# Interface mutations in a minibinder against a PknH-like domain

The target was a PknH-like extracellular domain-containing protein from Streptomycetaceae, possibly a single domain of it. Its binding site was a stretch of β-sheet with exposed hydrophobic side chains, bordered by loops and helices carrying many charged residues.

Target sequence: MLLAGCGGGDSESSRRNGDSGGGHEEVRVSLSAAQIREAMPQTLPKGVGGISRPATYEGQEAVDKCGSETGTGCSGLVASGIDGYSTFPGEGDLFWHAFSFDTAENAQVAWKAMVSRKRKEETEALKALKVSADADEVNAYCLTPDYDYSTGKDMKFYEATVMMRIEGVVVLLVGYDMPNFEVIQNLATIAAARVTAVVQGKNPDA

Starting binder, a helical protein of 74 residues: SAKVRRIRDHILSLINVLKKNYEGEDPLMGKLFKMSPKEIREMVAGMSDEELRELLASLYKLGHEVVKAHMASQ

At the start, the binder's helix 1 lay across target I82 and F95, while helix 4 ran past target I51 and the loop containing F88. All structures and binding outcomes described here were computed, not measured.

1. The first variant carried H10F. In helix 1, H10 had hydrogen-bonded to target D93 and rested against target F95 and Y176. Predicted binding was severely impaired, and the starting design remained the current lead. The variant could not be placed on the target with confidence, so its contacts were unknown. Phenylalanine kept a ring but offered D93 no hydrogen bond, a plausible cause of the loss.

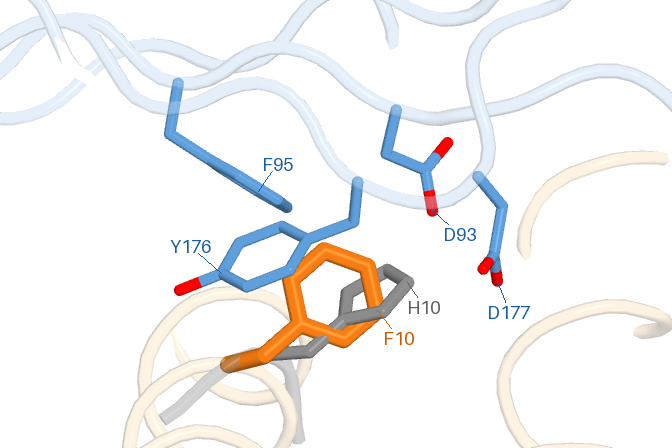
H10F laid onto the earlier design's pose, with the old side chain gray, the new one orange, and target D93, F95, Y176 and D177 blue. Each close-up shows one of several predicted models, with close polar atoms joined by dashes; the discussion ignores those that don't recur across predictions.

2. H10Y replaced the same histidine, the partner of target D93, with a hydroxyl-bearing ring. Computed affinity hardly moved, and the mutation was not kept. Y10 hydrogen-bonded to D93 and lay against target F95 and Y176, although binder E23 lost its salt bridge to target R53. Since tyrosine differs from phenylalanine only by its hydroxyl, the comparison pointed to the polar bond as the important feature.

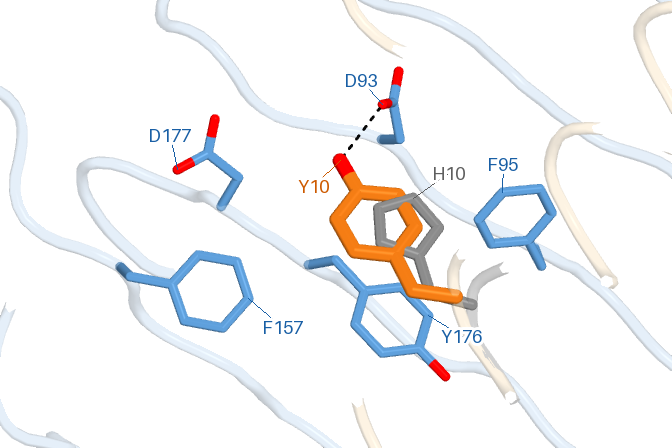
H10Y among target D93, F95, F157 and Y176.

3. N16D altered a helix 1 asparagine that had hydrogen-bonded to target K65 and touched target I82. It likely beat the current lead on binding and was carried forward. D16 stayed on I82, formed a salt bridge with K65 and gained a hydrogen bond to target Y57. Nearby, the backbone of binder V17 bonded to target S52, and binder L18 reached target I51, while the E23 salt bridge was lost. A carboxylate presumably suited the neighboring lysine better than a neutral amide did.

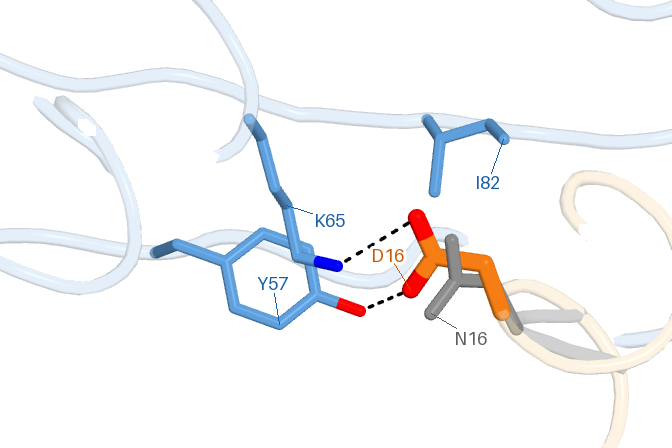
N16D beside target Y57, K65 and I82.

4. H10L put an aliphatic side chain where histidine had met target D93, F95 and Y176. So edited, the binder was predicted to bind far less strongly, and H10 stayed. No reliable arrangement of the complex emerged. Hydrophobic bulk alone apparently could not stand in for a partner to D93.

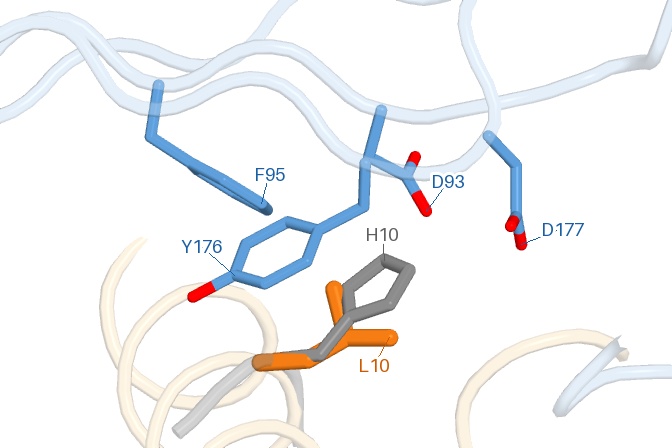
H10L with target D93, F95, Y176 and D177.

5. V67L lengthened a helix 4 residue that touched target I51 in the current lead. The computed verdict was no real change, so valine was retained. L67 contacted target G49 and F88 instead, and the recently gained contacts of binder V17 and L18 disappeared. This looked like a roughly even exchange of packing.

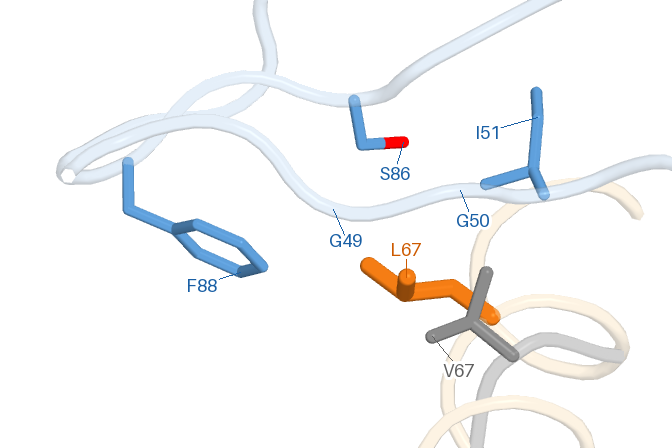
V67L near target G49, I51, S86 and F88.

6. N21T changed a helix 1 residue that had leaned on target S52 and hydrogen-bonded to the backbone of target R53. Modelled binding was essentially unchanged, and the current lead stood. T21 lay against both residues without the hydrogen bond, suggesting that the bond contributed little or that packing made up for it.

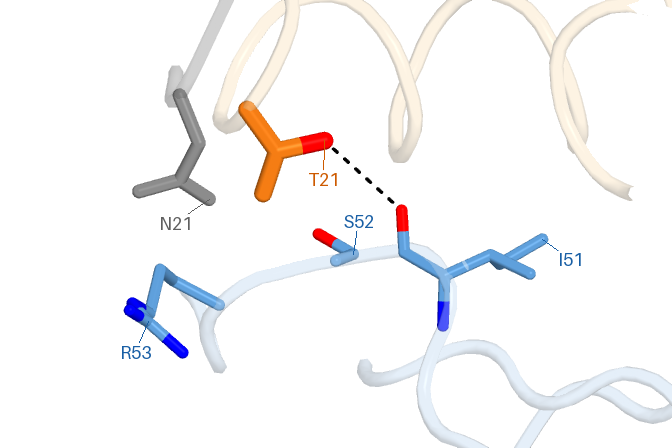
N21T alongside target I51, S52 and R53.

7. H10V substituted a short, branched side chain for the histidine between target D93, F95 and Y176. Predicted affinity fell sharply, and the variant was set aside. Its position on the target was too uncertain to read contacts from. Like phenylalanine and leucine, valine had no side-chain donor for D93, which probably explained why only tyrosine had been tolerated.

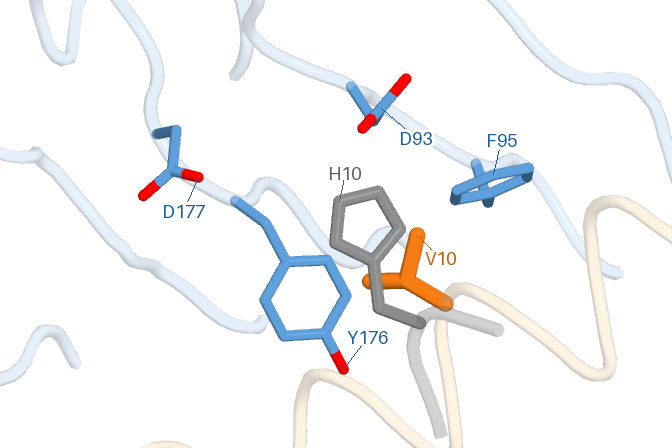
H10V with target D93, F95, Y176 and D177.

8. H64R replaced a helix 4 histidine that had touched target P89 and hydrogen-bonded to the backbone of target G90. It likely won on binding by a wide margin and became the current lead, now N16D/H64R. R64 kept the G90 bond. In helix 1, K20 gained contacts with target R53 and P54, while V17 lost its bond to target S52 and L18 left target I51. A positive side chain may have suited this acidic region around target E91, but no salt bridge to R64 appeared, and the contacts did not explain the size of the gain.

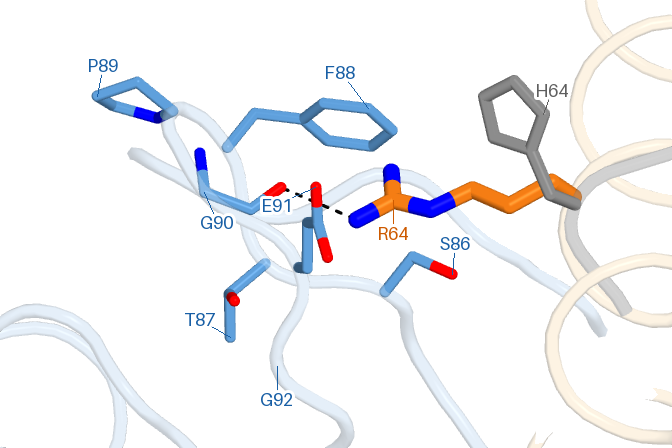
H64R beside the target segment from S86 to G92.

9. V66L enlarged a helix 4 valine that sat against target I51. The resulting binder was expected to bind much less strongly, and V66 was kept. L66 still touched I51, but helix 1 contacts shifted: V17 left target D83, K20 left target R53, and both V17 and N21 bonded to target S52. The extra bulk may have disturbed how the two helices sat together on the sheet.

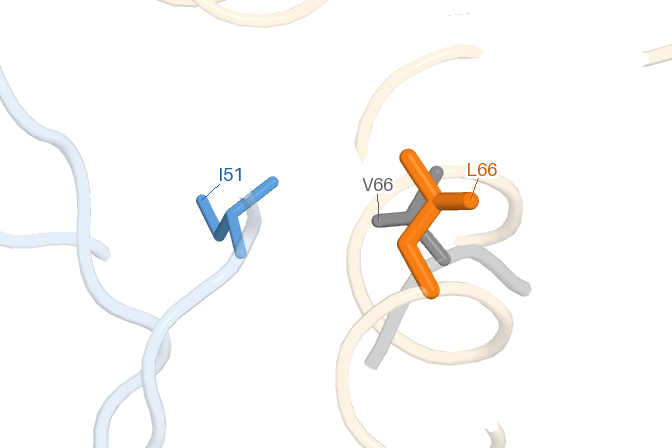
V66L next to target I51.

10. G63F placed an aromatic ring on helix 4, where glycine had made no steady contact with the target. The predicted verdict was improvement, and the mutation joined the current lead. F63 lay on target G84, Y85 and D93. Binder H10 gained a backbone bond to target Y176, and binder H70 and M71 found new packing, although K20 lost its hold on target R53. The ring probably filled space left over the sheet by G84, and replacing glycine may also have steadied the helix.

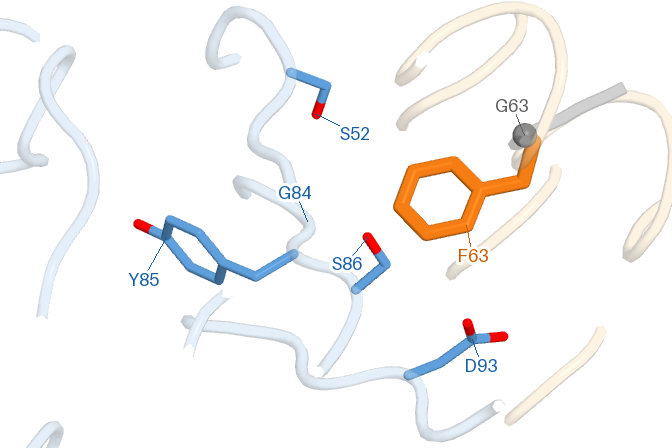
G63F with target S52, G84, Y85, S86 and D93.

11. R53E reversed the charge of the binder's own R53, a helix 4 residue with no persistent target contact. In the predictions, binding was about the same, and arginine stayed. E53 did not engage the target either, so the position seemed to lie outside the working interface.

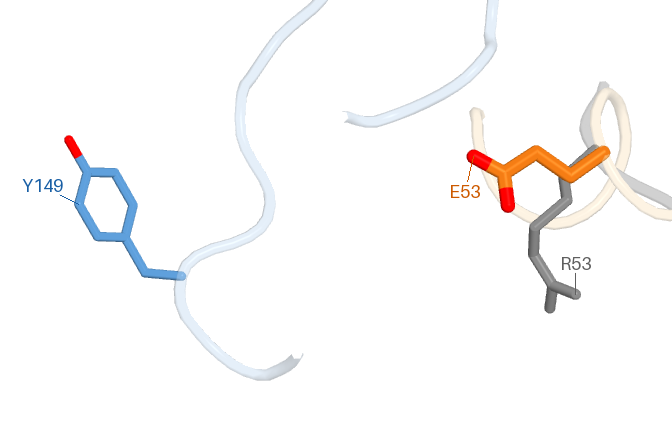
Binder mutation R53E with target Y149.

12. Y60R exchanged a helix 4 tyrosine that had rested on target E91 and D93 and hydrogen-bonded to the E91 backbone. Computed affinity rose, and the mutation was carried forward. R60 preserved the backbone bond and formed salt bridges with target D93 and D177. Among other shifts, binder K20 regained target R53, while R64 lost a bond to the E91 backbone. Direct polar bonding to this acidic patch seemed to serve better than laying a ring against it.

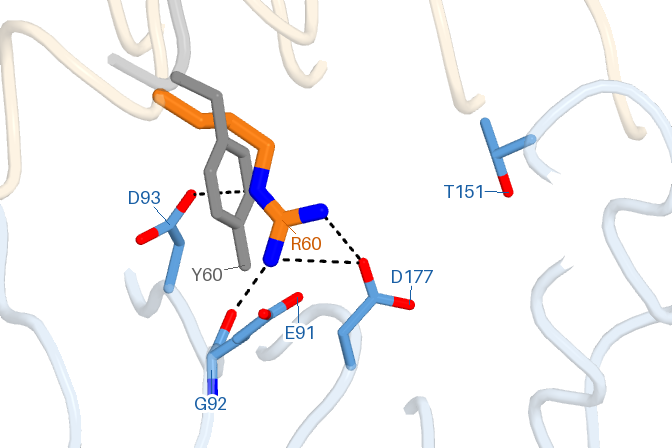
Y60R among target E91, G92, D93 and D177.

13. K20V shortened a helix 1 lysine that had touched target R53 and A55 and bonded to R53 through its own backbone. It likely tied with the current lead on binding and was not adopted. V20 kept the packing but lost the backbone bond, and the links from binder E23 to target R53 and from binder H70 to target Q42 also went. Neither these peripheral bonds nor the lysine's charge appeared essential.

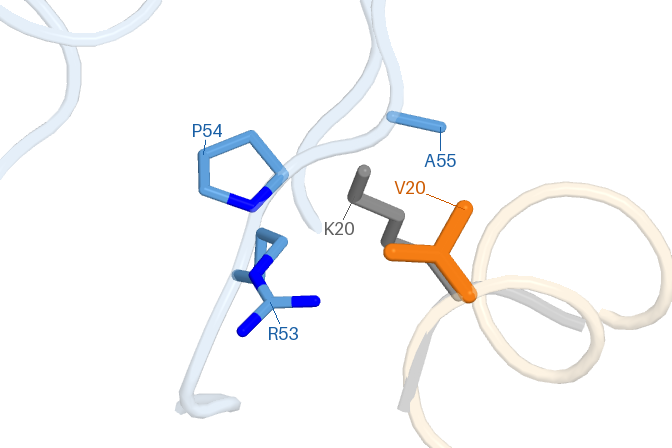
K20V beside target R53, P54 and A55.

14. E23F replaced a binder loop glutamate that had formed a salt bridge with target R53. The variant was predicted to bind about as strongly, and E23 remained. F23 only grazed R53, and binder K20 lost its backbone bond to that residue. The salt bridge was probably worth little, as is common for ion pairs exposed to water.

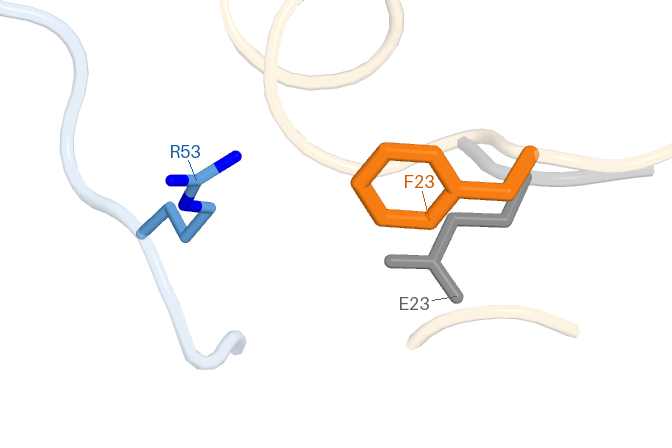
E23F near target R53.

15. R60T put a small, neutral residue in place of the arginine that had paired with target D93 and D177 and bonded to the target E91 backbone. The modelled verdict was no appreciable change, and R60 was retained. T60 hydrogen-bonded to D93, and binder R64 gained contact with target S86. Positive charge thus seemed dispensable here. What arginine and threonine shared, and tyrosine had lacked, was a polar bond to the D93 side chain.

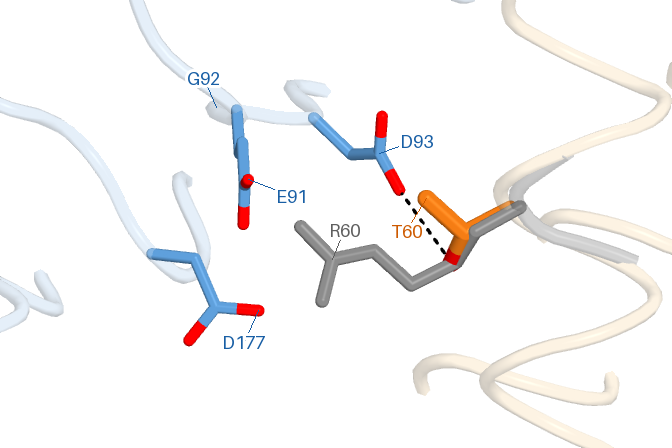
R60T with target E91, G92, D93 and D177.

The best design overall was N16D/Y60R/G63F/H64R, with a confidently modelled interface and far better predicted binding than the start.

Final sequence: SAKVRRIRDHILSLIDVLKKNYEGEDPLMGKLFKMSPKEIREMVAGMSDEELRELLASLRKLFREVVKAHMASQ

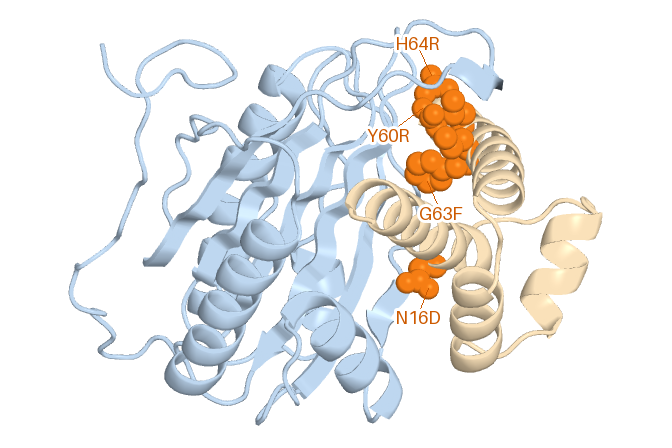
The whole final complex, with the target pale blue, the binder pale orange and the side chains that differ from the start as orange spheres.

On helix 1, the predictions favored a ring at position 10 that could hydrogen-bond to target D93, either histidine or tyrosine, and an aspartate at 16 facing target K65 and Y57. Binder S13, L14 and V17 covered the hydrophobic patch around target F95 and I82, and binder R5 and R6 paired with target glutamates, although none of these was varied. On helix 4, the predictions favored phenylalanine over glycine at 63, arginine at 64 beside the target's G90 loop, and a side chain at 60 that bonded to D93, whether charged or neutral. Binder positions 20, 21, 23, 53 and 67 tolerated the substitutions tried without benefit. The changes to avoid, by their large predicted cost, were a nonpolar residue at 10 and enlarging V66 to leucine against target I51.